Tuning a minibinder against a CTP pyrophosphohydrolase

The target is a CTP pyrophosphohydrolase from Micrococcales, an enzyme that hydrolyses the nucleotide CTP. The site for the binder is an exposed beta strand and its neighbouring loops, where free backbone groups lie among charged side chains.

Target sequence: MTIPTEPTPPSPTTDAPRAPRHLQPGDGWVECTCGRRHWGLAGAAGLLVARRGEDGRVSHVLLQHRATWSDQGGTWGVPGGAIHPDETPEQGALREAHEEAGVDPALVTIVGDRVLDHGPWRYTTVLAEVVPGAHLEARATDAESLEIAWVAVEDVTSLPLLDAFRDAWPELVGRFAEVA

Starting minibinder, 76 residues: MKIFIKDNKIILEIEKGKKLFRAEYNLDRRDGRILELLIYDIKGNEKDLILSMFVEIESLSDMKETFLKKIKRYSN

Backbone model:
């Protein structure tokens, strides 16, 4: 039985793991009082990376088009996954973004976060910006991600978004400073 | 649309809305018919990588169609 590596709120009735991997510390399902199961024994984290345009406003965010066989497959969200028990949410988000999208942690600056706290489980979306002048190249690392793309902020809501990300998006985008 | 081969890549370039886009289908990073596709926004001497995917491609026509489809949201 394989365990999915991507952060997503699963259906309460699904316990069918996906692609085979070596289990890592923190891999596992948590039963939640919300009536769903969530992936990550120590919670989960993802990295929302923003890039600013010439006017100093956030113009694009880095999104991942998730593989169709994953939980809520075929939706868009941020790179992320289960936190290792010895990691902070920031460390987990940076590690997952590097592994899934090749984001070099030296080329981004952490500027905030947002915590979705369900009591027994939590998901932290870590907010980051590309260091001014840096040439950050984010790429799909294998065929498990359908696509890695810079998406204009005005286009984000037109994509089929992961439920939790869609719900959080207005708050997430609003937490970036209006002008850098 | 300009099409050429360089460094084991099939490269397509097109201008849309005052922007120059480049698709690179990387033949070194293939698994069967699945190819790495990188799409850049070319700004003078700089290449800005805006999209990366692995895509199943059967023909040059598929390459052109995929490229045009993917740059749609970047063409103002």
């Amino acid at each position: 039985m394989t365990i999915p590596t991507e952060p997503t709120p699963p259906s309460p009735t699904t316990d069918a793991p996906r692609a085979p991997r070596h289990l890592q510390p923190g891999d596992g399902w948590v039963e939640c009082t919300c009536g769903r199961r969530h992936w990550g024994l120590a919670g989960a984290a993802g990295l929302l990376v923003a890039r600013r345009g010439e006017d100093g406003r956030v113009s694009h965010v880095l999104l991942q088009h998730r593989a169709t066989w994953s939980d809520q497959g075929g939706t868009w969200g941020v790179p992320g996954g289960a936190i290792h028990p010895d990691e902070t949410p920031e460390q987990g988000a940076l590690r997952e973004a590097h592994e899934e999208a090749g984001v070099d942690p030296a080329l981004v600056t952490i500027v905030g976060d947002r915590v979705l706290d369900h009591g027994p489980w939590r998901y932290t979306t870590v907010l980051a910006e590309v260091v001014p002048g840096a040439h950050l190249e984010a790429r799909a690392t294998d065929a498990e991600s359908l696509e890695i793309a810079w998406v204009a902020v005005e286009d984000v809501t037109s994509l089929p978004l992961l439920d939790a990300f869609r719900d959080a998006w207005p708050e997430l985008v609003g937490r970036f400073a209006e002008v850098a | 649309m300009k099409i050429f081969i360089k460094d084991n890549k099939i490269i397509l370039e097109i201008e849309k809305g005052k922007k120059l886009f480049r698709a690179e289908y990387n033949l070194d990073r293939r698994d069967g018919r699945i190819l790495e596709l990188l799409i850049y926004d070319i700004k003078g001497n700089e290449k800005d990588l805006i999209l990366s995917m692995f895509v199943e491609i059967e023909s040059l026509s598929d390459m052109k169609e995929t490229f045009l489809k993917k740059i749609k949201r970047y063409s103002n």

All structures and binding outcomes described here are computed by a model, and none is measured.

In the starting complex, binder strand 6 pairs with the target strand through backbone hydrogen bonds, from Ile50 to target Trp150 and from Ser52 to target Ile148. Salt bridges surround this pairing: binder Glu36 meets target Arg139, binder Asp48 meets target Arg51, and Lys70 and Arg73 on the binder's helix meet target Glu147. Each mutant is made from the working design, meaning the best sequence so far, and is compared with it.

The first mutant swaps Lys6 to Glu in strand 1 and Asp41 to Arg in strand 5, and it is a better predicted binder. Neither position has a lasting contact with the target before or after, so the contacts do not explain the gain. Both swaps enter the working design.

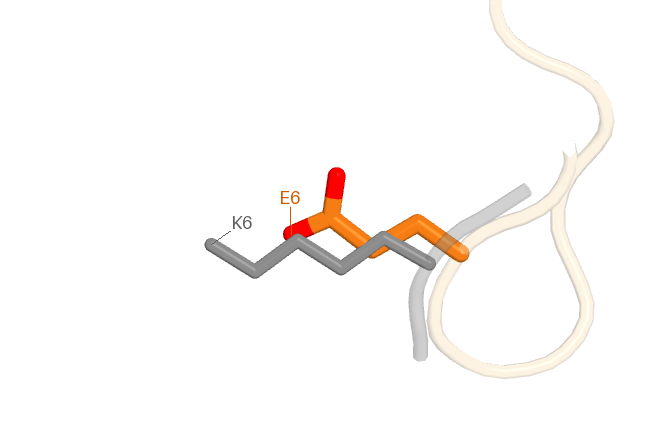
Lys6 to Glu, with the old side chain gray and the new one orange; target residues, blue in close-ups, are too distant to appear here. These views use one predicted model apiece and draw its polar contacts as dashes; some don't hold up in repeat predictions, and the text doesn't count them.

Swapping Ile50 to Asn in strand 6 and Lys70 to Met in the helix gives a large predicted loss. Ile50 makes the backbone bond to target Trp150, while Lys70 lies against target Glu147 and pairs with its charge. The mutant cannot be placed reliably on the target, so its contacts are unknown. Methionine cannot form a salt bridge and asparagine is a poor strand former, so either swap could be responsible. Neither is kept.

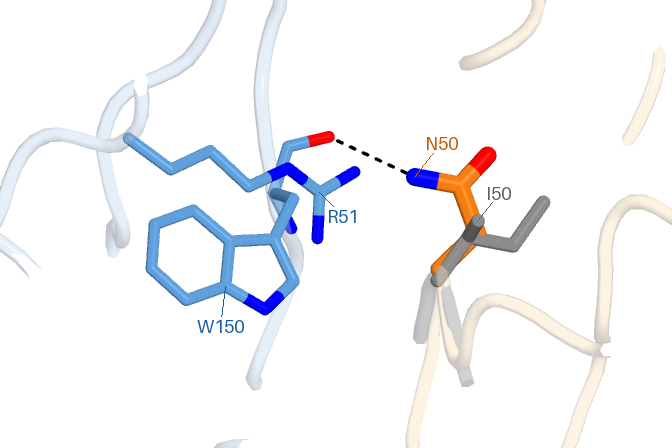
Ile50 to Asn, beside target Arg51 and Trp150.

With Glu36 to Gln in strand 5 and Lys47 to Val in strand 6, the binder underperforms badly in silico. Glu36 forms the salt bridge to target Arg139, whereas Lys47 only grazes target His135 and Glu137. No dependable complex emerges, and the pair is dropped. Neutralizing the arginine's partner is the more obvious explanation, though the swaps are not tested separately.

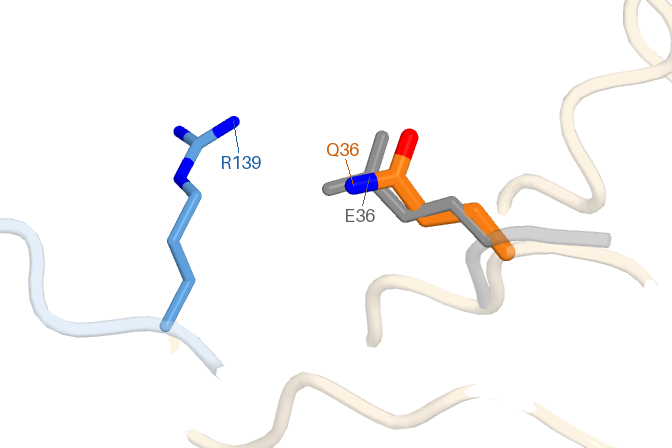
Glu36 to Gln, with target Arg139.

A mutant combining Leu38 to Trp in strand 5 with Tyr74 to Val in the helix is far inferior by the score. In the working design, Leu38 rests against target Arg139 and Tyr74 hydrogen-bonds to the backbone of target Trp150. Tryptophan may crowd the arginine, and valine has neither the reach nor the hydroxyl of tyrosine. The mutant's placement is too uncertain to check either idea, and both swaps are discarded.

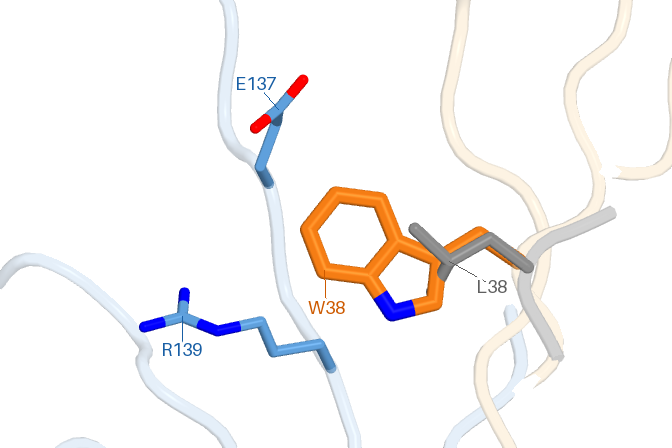
Leu38 to Trp, near target Glu137 and Arg139.

Lys70 to Asn, on its own, makes a much poorer predicted binder. Lysine offers target Glu147 both a long aliphatic stem to lie against and a positive tip. With the short, neutral asparagine, the model no longer settles on a binding arrangement. This single swap ties the loss to position 70, probably through charge, reach or both, and the lysine stays.

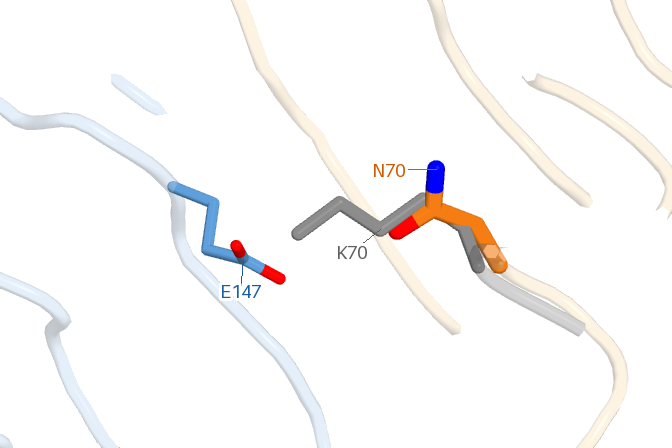
Lys70 to Asn, with target Glu147.

Together, Arg30 to Ala in strand 4 and Met53 to Lys in strand 6 are predicted to destabilize the complex severely. Arg30 has no persistent target partner, and Met53 leans on target Glu147. A lysine near that glutamate might look attractive, yet the mutant has no trustworthy docked structure. Binder Lys70 and Arg73 already serve Glu147, so more positive charge may be unwelcome, although an effect of losing Arg30 cannot be excluded. The working design is unchanged.

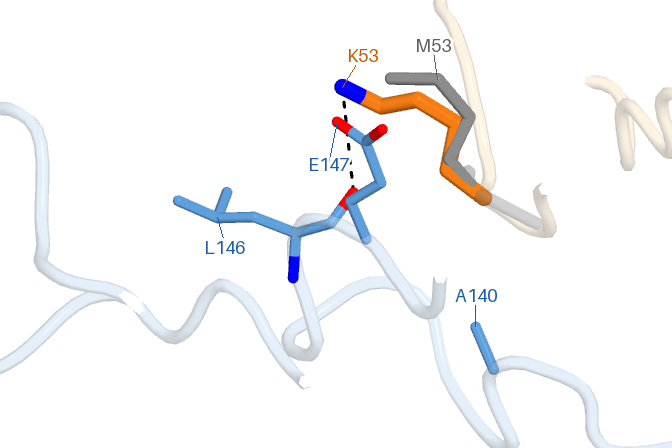
Met53 to Lys, among target Ala140, Leu146 and Glu147.

The single swap Leu51 to Phe, in strand 6, brings a large predicted loss. Binder Leu51 sits against target Ala149, between the backbone bonds that join the two strands. With phenylalanine, the binder's position becomes uncertain. A plausible reading is that the rigid ring is too bulky to let the strands meet closely, so hydrophobicity alone is not enough. Leucine is retained.

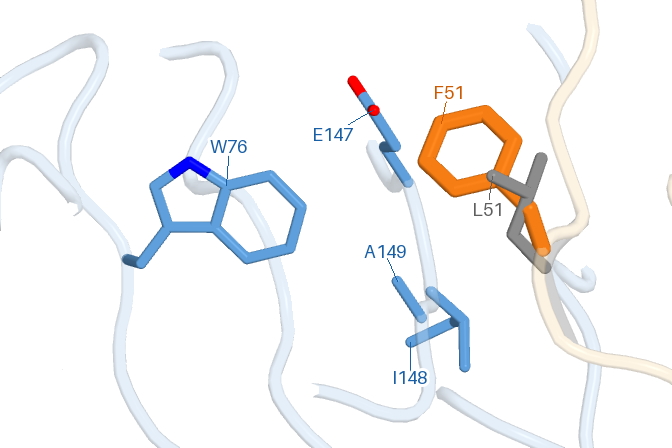
Leu51 to Phe, with target Trp76, Glu147, Ile148 and Ala149.

Pairing Leu49 to Val in strand 6 with Lys70 to Arg in the helix yields a far poorer predicted binder. Leu49 contacts target Glu137, and Lys70 engages target Glu147. Both swaps are conservative, but valine shortens one side chain and arginine reshapes the charged tip of the other. The model finds no convincing complex to show which matters, and neither is carried forward.

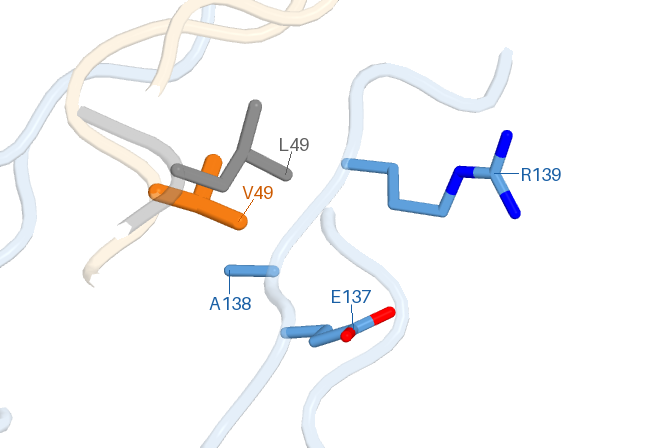
Leu49 to Val, alongside target Glu137, Ala138 and Arg139.

The mutant with Ile50 to Met, in strand 6, outperforms the working design in silico. The backbone bond to target Trp150 persists, and the longer, flexible side chain now lies against target Arg51, which may account for the gain. Elsewhere, binder Phe54 recovers contacts with target Asp142 and Ala143 that it makes in the starting complex. Binder Arg41 also comes near target Arg51, a meeting of like charges that is apparently tolerated. Met50 joins the working design.

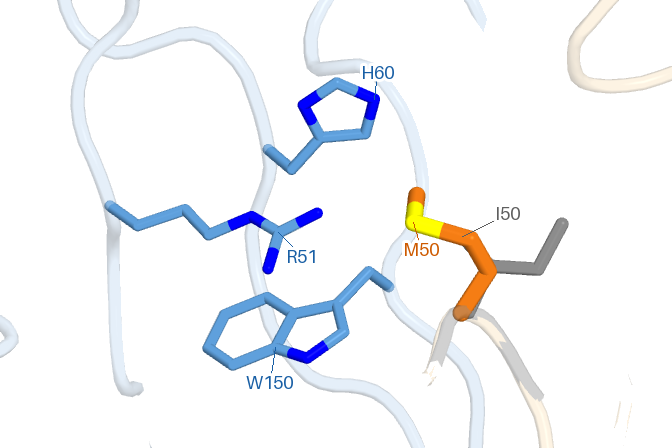
Ile50 to Met, with target Arg51, His60 and Trp150.

Lys47 to Glu plus Leu51 to Phe, both in strand 6, is far inferior by the score. Lys47 only brushes target His135, while Leu51 still sits against target Ala149. The mutant cannot be docked with confidence and is set aside. Phenylalanine is the likelier cause given its earlier result alone, so little can be concluded about Glu47.

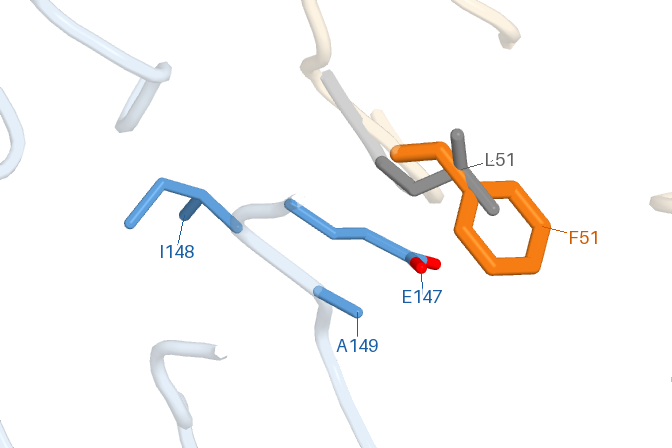
Leu51 to Phe, facing target Glu147, Ile148 and Ala149.

Lys70 to Arg, now without a companion swap, gives a predicted loss. Arginine keeps the salt bridge to target Glu147, so the contacts offer no clear explanation. The inference is that positive charge is only part of the requirement, and that lysine's smaller tip may fit better. Lys70 remains.

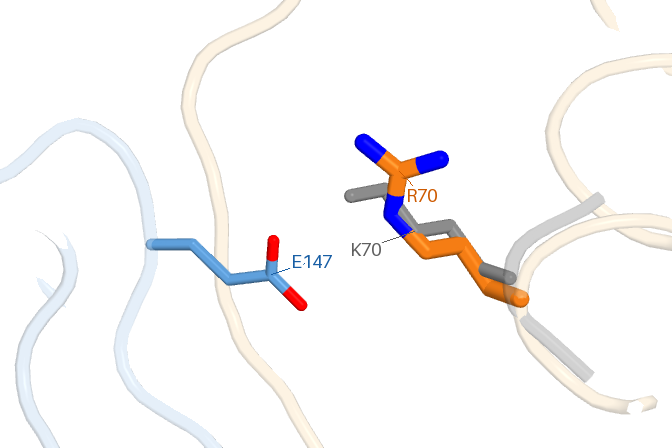
Lys70 to Arg, next to target Glu147.

Swapping Lys43 to Tyr in strand 5 and Met50 to Val in strand 6 is predicted to destabilize the complex greatly. Lys43 forms a salt bridge with target Glu54 in the working design, whereas tyrosine finds no steady partner. Val50 keeps the backbone bond to target Trp150 but loses the contact with target Arg51, and binder Asp48 loses its salt bridge to that arginine too. New contacts, from binder Leu51 to target Glu147 and from binder Arg73 to target Trp76, evidently do not compensate. Strand pairing seems to need support from the side chains around it, though neither swap can be blamed alone. Both are rejected.

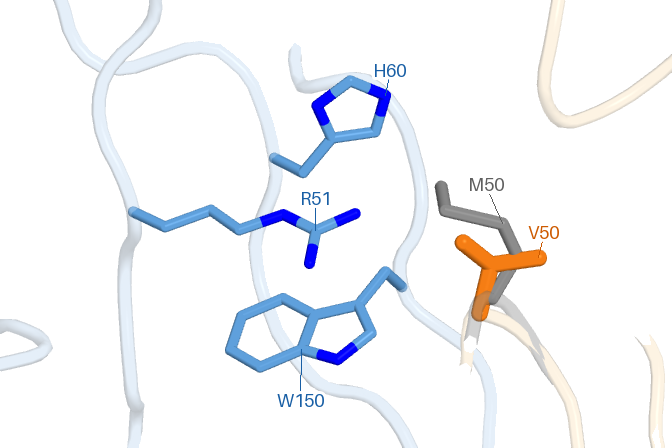
Met50 to Val, near target Arg51, His60 and Trp150.

Leu20 to Tyr in strand 3, combined with Met53 to Ala in strand 6, produces a predicted gain. Position 20 has no stable target contact with either side chain, and Ala53 still touches target Glu147. Binder Phe54 adds a backbone hydrogen bond to target Leu146, binder Leu51 gains contact with target Glu147, and binder Arg41 is no longer close to target Arg51. The small alanine may let the strands pair over a longer stretch, but Tyr20 could also contribute through the binder's fold. Both swaps are adopted.

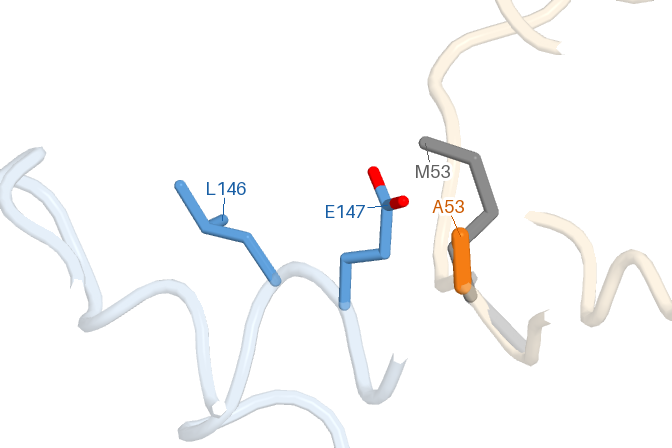
Met53 to Ala, with target Leu146 and Glu147.

With Asp48 to Gln in strand 6, the mutant underperforms in silico. The aspartate's salt bridge to target Arg51 gives way to a glancing contact, and the bridge from binder Lys43 to target Glu54 also disappears. A neutral amide appears unable to stand in for the negative charge at this end of the interface, so Asp48 stays.

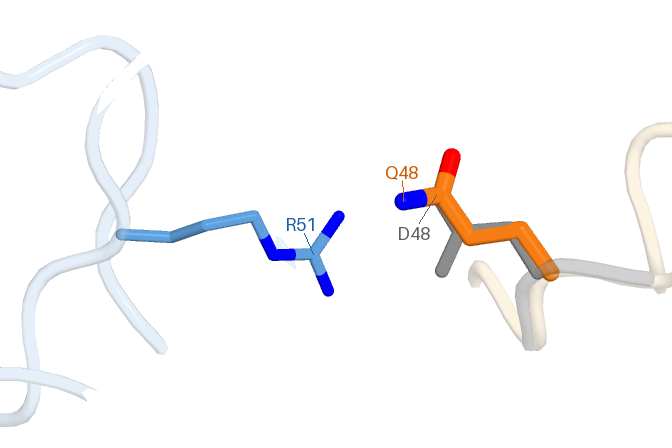
Asp48 to Gln, beside target Arg51.

A mutant carrying Glu36 to Asp in strand 5 and Leu51 to Phe in strand 6 is a much poorer predicted binder. Glu36 pairs with target Arg139 and Leu51 nestles against target Glu147 and Ala149, but the mutant has no reliable bound structure for comparison. Aspartate keeps the charge with less reach, yet phenylalanine could explain the whole loss, since every mutant containing it fares badly. Neither swap is kept.

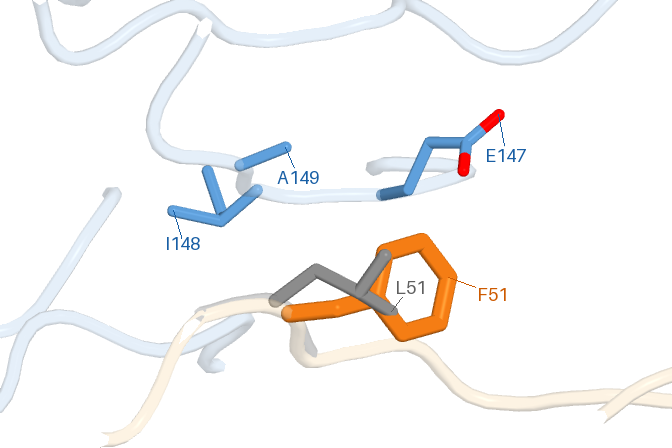
Leu51 to Phe, shown with target Glu147, Ile148 and Ala149.

The best design overall carries Lys6 to Glu, Leu20 to Tyr, Asp41 to Arg, Ile50 to Met and Met53 to Ala. It is far superior to the starting design by the score, and its interface is predicted with confidence.

Final sequence: MKIFIEDNKIILEIEKGKKYFRAEYNLDRRDGRILELLIYRIKGNEKDLMLSAFVEIESLSDMKETFLKKIKRYSN

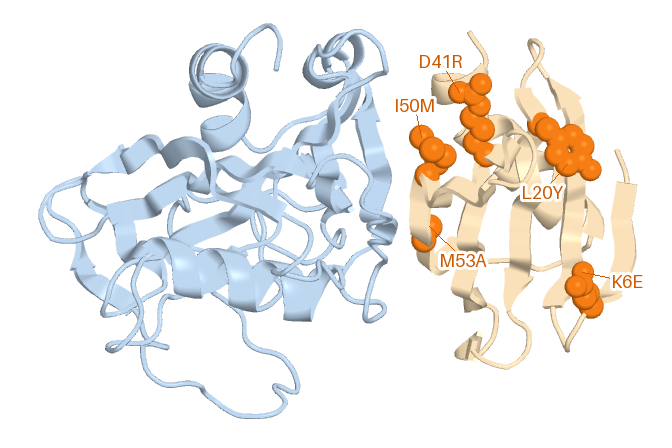
The final complex, with the target pale blue, the binder pale orange and the side chains that differ from the start as orange spheres.

For this target, the predictions favor a binder strand whose positions 50, 52 and 54 form backbone bonds with target Trp150, Ile148 and Leu146. Along that strand they prefer methionine at 50, although its contact with target Arg51 does not persist in the final complex, and leucine at 51. Alanine suits position 53, at least in the company of Tyr20. Binder Leu38, Leu49, Phe54 and Tyr74 supply further packing, but their individual importance is not established.

Around the strand, the predictions favor complementary charges: binder Glu36 for target Arg139, binder Asp48 for target Arg51, binder Lys43 for target Glu54, and binder Lys70 and Arg73 for target Glu147. Single swaps give the clearest warnings, against phenylalanine at 51, a neutral amide at 48 or 70, and even arginine in place of Lys70. Paired swaps suggest, less firmly, avoiding asparagine or valine at 50, lysine at 53, and the loss of charge at 36 or 43.